User: What surface does the nanobody cover on this DUF2750 domain-containing protein from Bacteroidota?

Target sequence: MSKLNFEKMGDNERYAFLIESAVKNREIWLLKATEGMYAMLEDDNGNQYIPVWPEMKAAADYANDGWEDYTTDRMGIGEYLEWMNELDEDKILVAAFPITGKPIIPINPKVIKEHISNEMNAD

Starting nanobody: QVQLVESGGGLVRTGGSLRLSCAASGSDSGFYFAKWYRQAPGLQREWIATIGRSGTTFYASSVEGRFTGSRENEETVYLYLNNLEPEDTAVYYCEVLGRRSFRFYWGQGTQVTVSS

Reply: It covers an acidic helical stretch from target G78 to D90, including W83 and L87, plus neighbouring strands and the E35 to M40 loop. Structures and outcomes here are computed, with no affinity measurements behind them. Numbering is sequential, not antibody-standard. Mutations are always the binder's, and each candidate faces the reference, the best design so far.

User: If the starting design acquires Y32F+L97N+F104I, which way does binding move?

Reply: Sharply downward, by prediction. In CDR1, Y32 loses the hydroxyl suited to bonding target D90. In CDR3, L97 turns polar beside target Y38 and W83, and F104 gives up its ring against target K32, G36 and Y38. No reliable pose emerges, and blame cannot be divided.

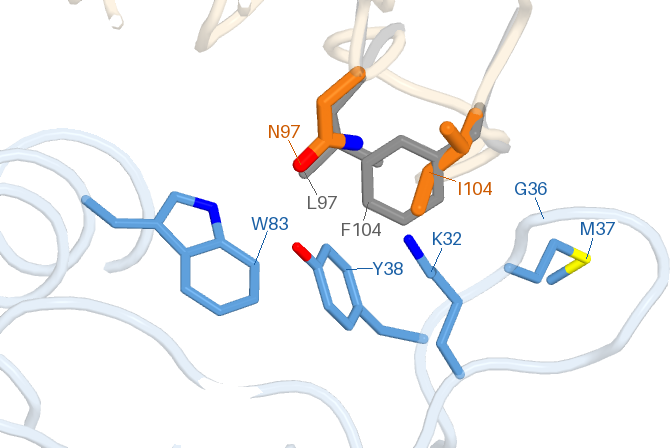
F104I and L97N near target K32, Y38 and W83, with old side chains gray, new ones orange and target residues blue. Here and below, any dashes link polar atoms that lie close in one sampled model; only those that persist from model to model count as bonds in the text.

User: Could T50Y give a tighter hold?

Reply: No, a looser one is predicted. In CDR2, threonine hydrogen-bonds to target E79, whereas tyrosine only rests against it. That loss may outweigh a new salt bridge from binder R53 to target E89.

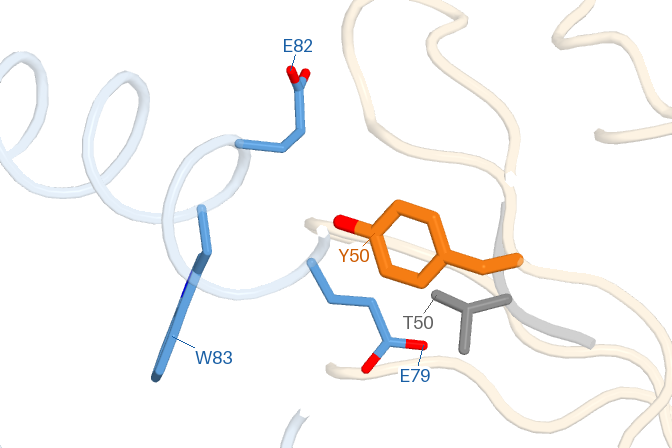
T50Y beside target E79, E82 and W83.

User: How does F33W+E95L+F102L stack up against the reference?

Reply: Behind it, as modelled. In CDR1, W33 keeps target W83 but trades M75 for Y38. In CDR3, uncharged L95 cannot form the salt bridge to target K32, and the smaller L102 keeps target M40 and I92 but loses I50, W83 and L87.

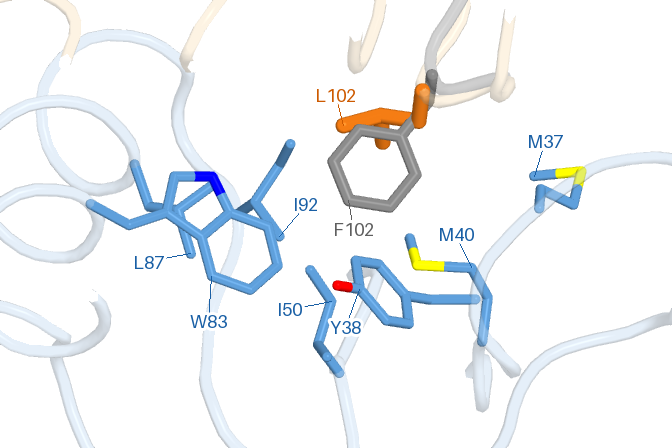
F102L among target M40, I50, W83, L87 and I92.

User: Does S54Q+E95L strengthen, weaken or preserve binding?

Reply: Weakens, by this estimate. CDR2's S54 hydrogen-bonds to target E82, while the longer glutamine merely grazes E82 and E86. The bridge to target K32 disappears again, making E95L a suspect, though it is never tested alone.

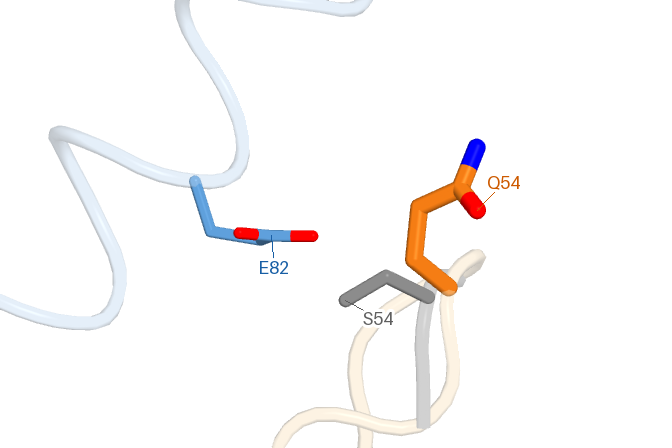
S54Q beside target E82.

User: What verdict would you give T50Y+R53Y?

Reply: Favourable; predicted binding rises, and this becomes the reference. Y50 now hydrogen-bonds to target E82. Its CDR2 neighbour Y53 lies against target E86, as arginine did, and adds a backbone hydrogen bond to E82. Binder R99 gains target E86, while F102 loses target L87. Since T50Y alone fares worse, R53Y appears to help, by itself or through the pairing.

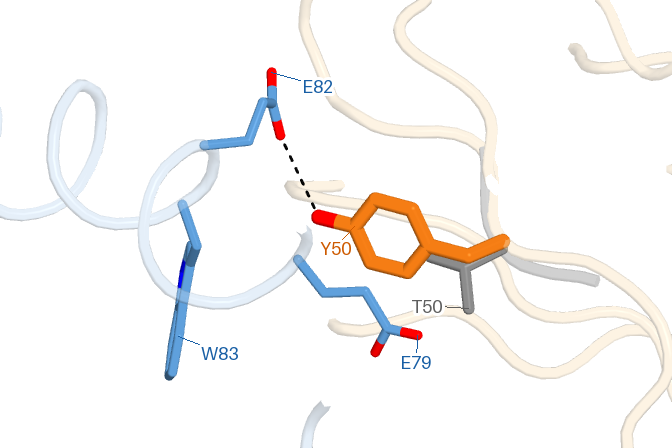
T50Y with target E79, E82 and W83.

User: Good or bad for binding: T56D?

Reply: Good, in the prediction, so it is carried forward. Both residues at this CDR2 position lean on target E82, and binder Y50 gains packing there. That may help, but the contacts don't really explain why an acid beside an acid does better.

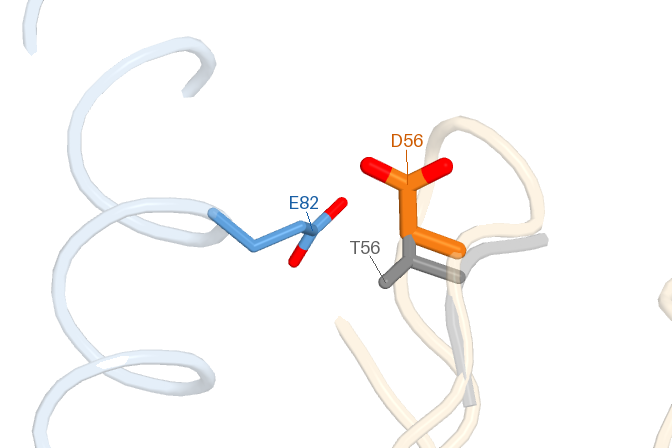
T56D next to target E82.

User: Suppose the reference acquires F58P. Where does binding go?

Reply: Far downward, most likely. This CDR2 ring covers target G78 and E79, whereas proline only brushes target R74. The pose shifts, and binder Y32 loses target E86, L87 and D90 despite new contacts elsewhere. Proline's small surface and constrained backbone could both contribute.

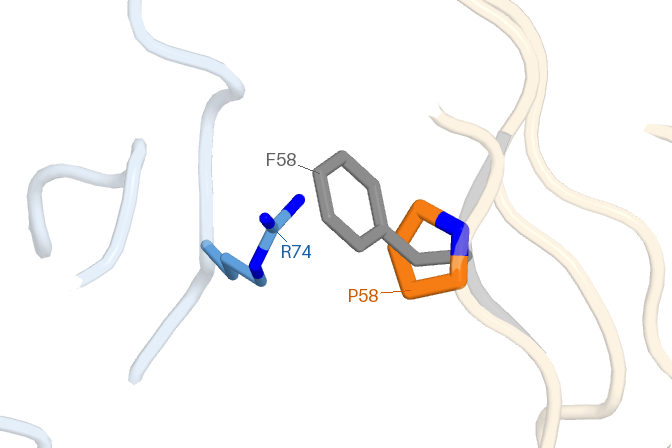
F58P near target R74.

User: Could G52A+D56S+F58W tighten the hold?

Reply: Yes, the modelled hold is tighter, making this the reference. Within CDR2, A52 packs against target E82, which glycine hardly reached, and W58 extends from target G78 and E79 onto E82. S56 removes a negative charge and largely withdraws from E82. Broader packing plausibly offsets Y50's lost hydrogen bonds and E82 contact, but no single mutation can be credited.

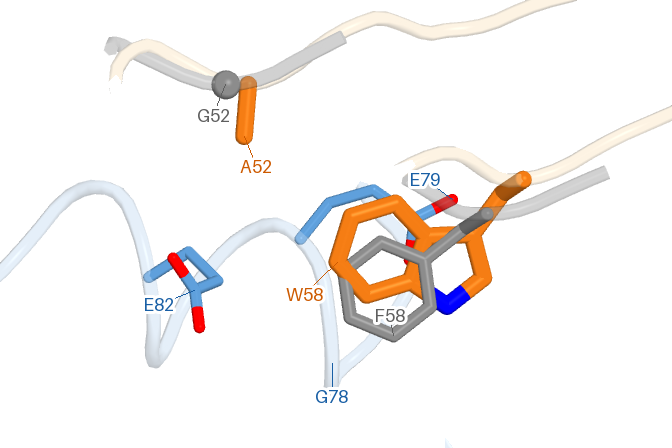
F58W and G52A against target G78, E79 and E82.

User: Where does Y32L+Y53S+L97V stand against the reference?

Reply: Far behind in predicted binding, with no dependable pose. Every side chain shrinks: Y32 had covered target W83, E86, L87 and D90, Y53 had lain on E86, and L97 had reached Y38 and W83. Lost coverage is a plausible cause.

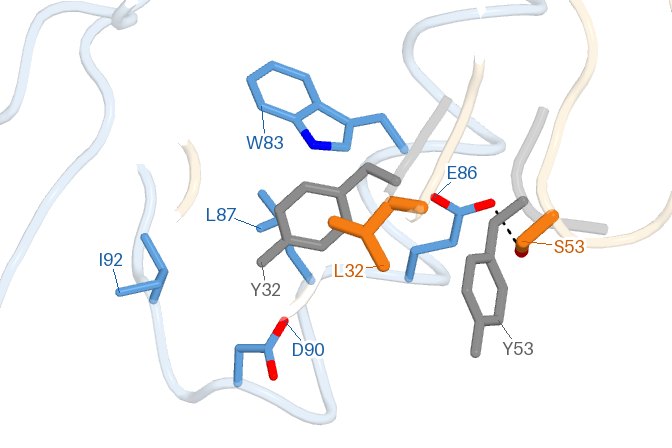
Y32L and Y53S near target W83, E86, L87 and D90.

User: What is your estimate for F33L?

Reply: It greatly weakens binding, by this estimate. F33 sits against target M75 and W83, and with leucine no convincing pose remains. This lone mutation suggests that hydrophobicity is insufficient here and that the flat ring's fit matters.

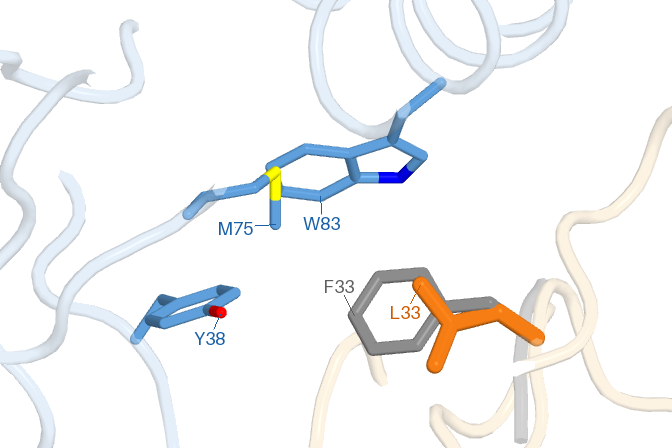
F33L near target Y38, M75 and W83.

User: And your verdict on Y32M+F104L?

Reply: Strongly unfavourable, as computed. Methionine lacks Y32's ring and its means of bonding target D90. Leucine replaces the ring lying along target K32 and G36 to Y38. Either change could account for the absence of a trustworthy pose.

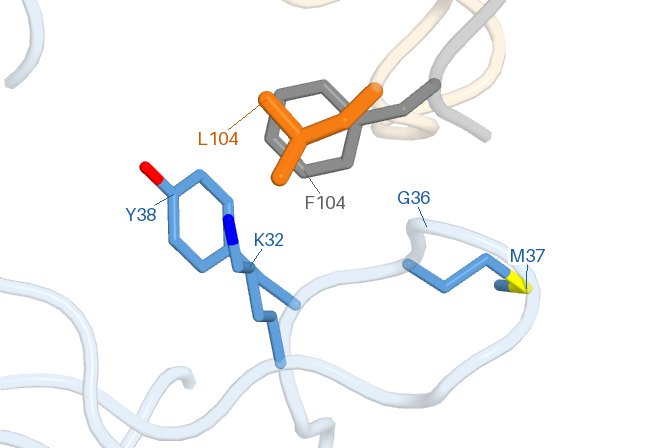
F104L beside target K32, G36, M37 and Y38.

User: Is F33D good or bad for binding?

Reply: Very bad, by prediction. The binder adopts a different pose, with D33 hydrogen-bonding to target N108. A charged carboxylate presumably suits the nonpolar M75 and W83 patch poorly.

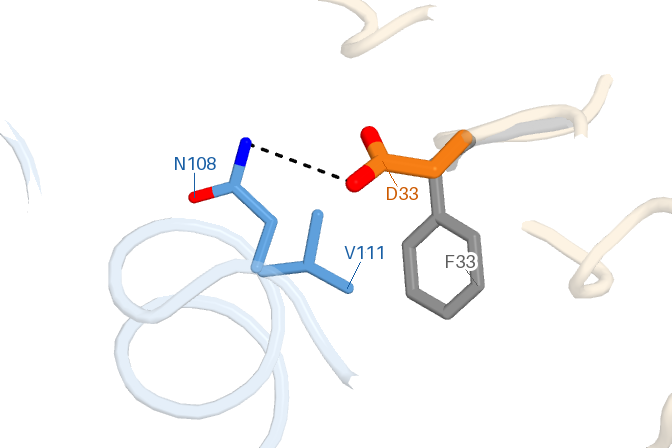
F33D with target N108 and V111.

User: With F33L+S56A+F104Y, which direction does binding take?

Reply: Steeply downward, most likely, and no pose is reliable. S56 scarcely meets target E82, and tyrosine preserves the ring at 104. F33L, removing the ring from target M75 and W83, does comparable damage alone, so little can be learned about its companions.

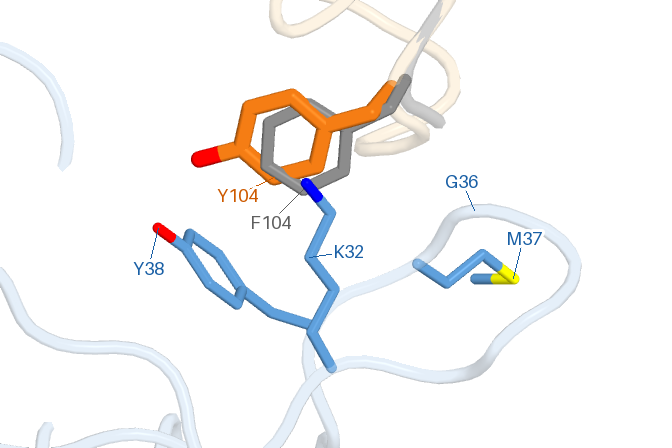
F104Y near target K32, G36, M37 and Y38.

User: Could Y32W+F102M+R103K grip more tightly?

Reply: No, a much looser grip is expected. W32 keeps target E86 and L87 but loses W83 and the D90 hydrogen bond. M102 retains only target I92, while CDR3's K103 touches target M37 as arginine did. Binder R99 also loses its bridge to target E89. Losing contact with W83 from both loops may be especially costly.

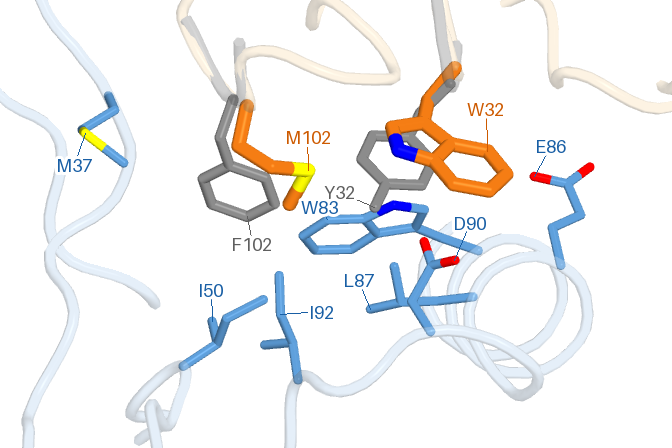
F102M and Y32W around target I50, W83, E86, L87, D90 and I92.

User: How does Y50T+W58F+F104H compare?

Reply: It falls behind, as modelled. T50 regains its hydrogen bond to target E79, and F58 touches the same residues as tryptophan. H104 keeps the backbone hydrogen bond to target G36 but loses M37. Smaller side chains may pack less well, though the contacts change too little to settle it.

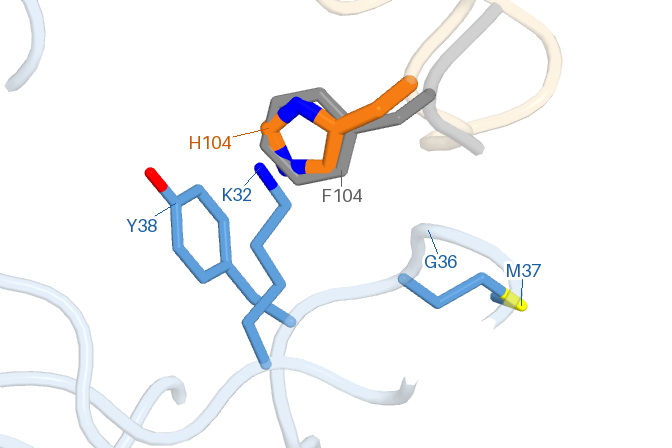
F104H along target K32, G36, M37 and Y38.

User: Would Y50R+F104I strengthen, weaken or preserve binding?

Reply: Weaken it greatly, by this estimate. Arginine might seem suited to target E79, where Y50 rests, but no credible pose appears. Branched isoleucine may fit the G36 to Y38 loop poorly, although the two effects cannot be separated.

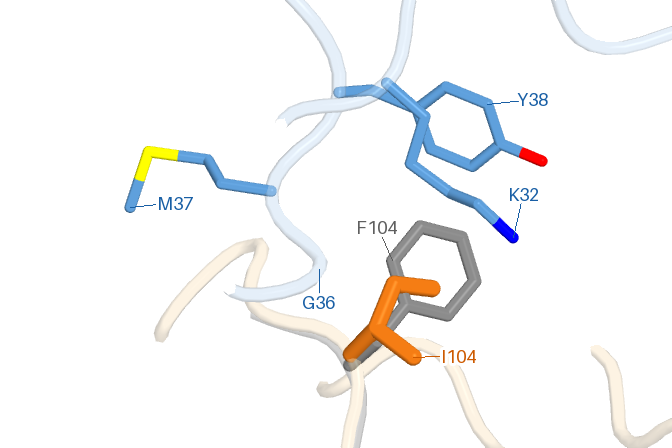
F104I near target K32, G36, M37 and Y38.

User: What is the verdict on Y32F+F33Y+R103Y?

Reply: Very unfavourable; predicted binding drops and the pose is unresolved. Position 32 loses a hydroxyl by target D90, position 33 gains one by nonpolar M75 and W83, and 103 loses its charge by target M37. Keeping the CDR1 rings is apparently not enough.

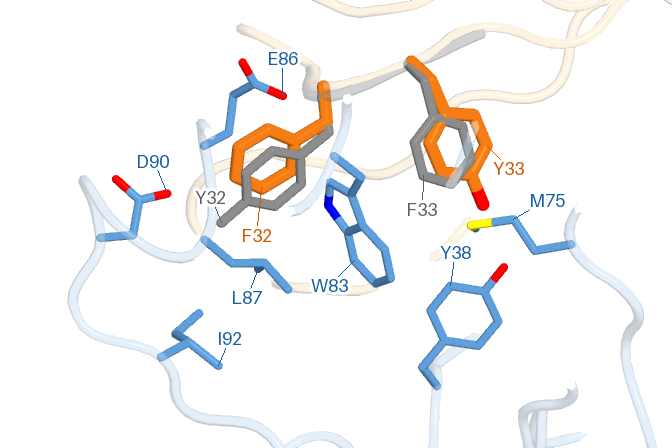
Y32F and F33Y near target M75, W83, L87 and D90.

User: Which design comes out best overall?

Reply: The one carrying T50Y+G52A+R53Y+T56S+F58W, all in CDR2. It is predicted to bind far better than the start, with a confidently modelled interface.

Final sequence: QVQLVESGGGLVRTGGSLRLSCAASGSDSGFYFAKWYRQAPGLQREWIAYIAYSGSTWYASSVEGRFTGSRENEETVYLYLNNLEPEDTAVYYCEVLGRRSFRFYWGQGTQVTVSS

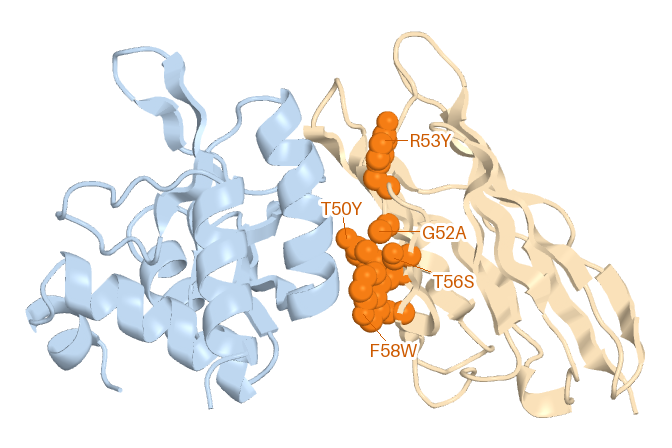
The whole final complex, with the target pale blue, the binder pale orange and side chains that differ from the start as orange spheres.

User: What does this target want from a binder?

Reply: The predictions favor hydrophobic packing around target W83 from binder Y32, F33, L97 and F102, with Y32 also bonding target D90 and F104 lying along the G36 to Y38 loop. The evidence is clearest for phenylalanine at 33, since the others change only in combinations.

Along the acidic helix, they favor aromatic Y50 and Y53 together, W58 over target G78 to E82, and small A52 and S54 against E82. Complementary charges complete the interface: binder E95 with target K32, binder K35 with target D73, and binder R99 with target E89 and D90.

They argue against leucine or aspartate at 33, proline at 58, and T50Y without its partner. Combinations that replace Y32, F102 or F104, or remove E95's charge, also consistently lower predicted binding.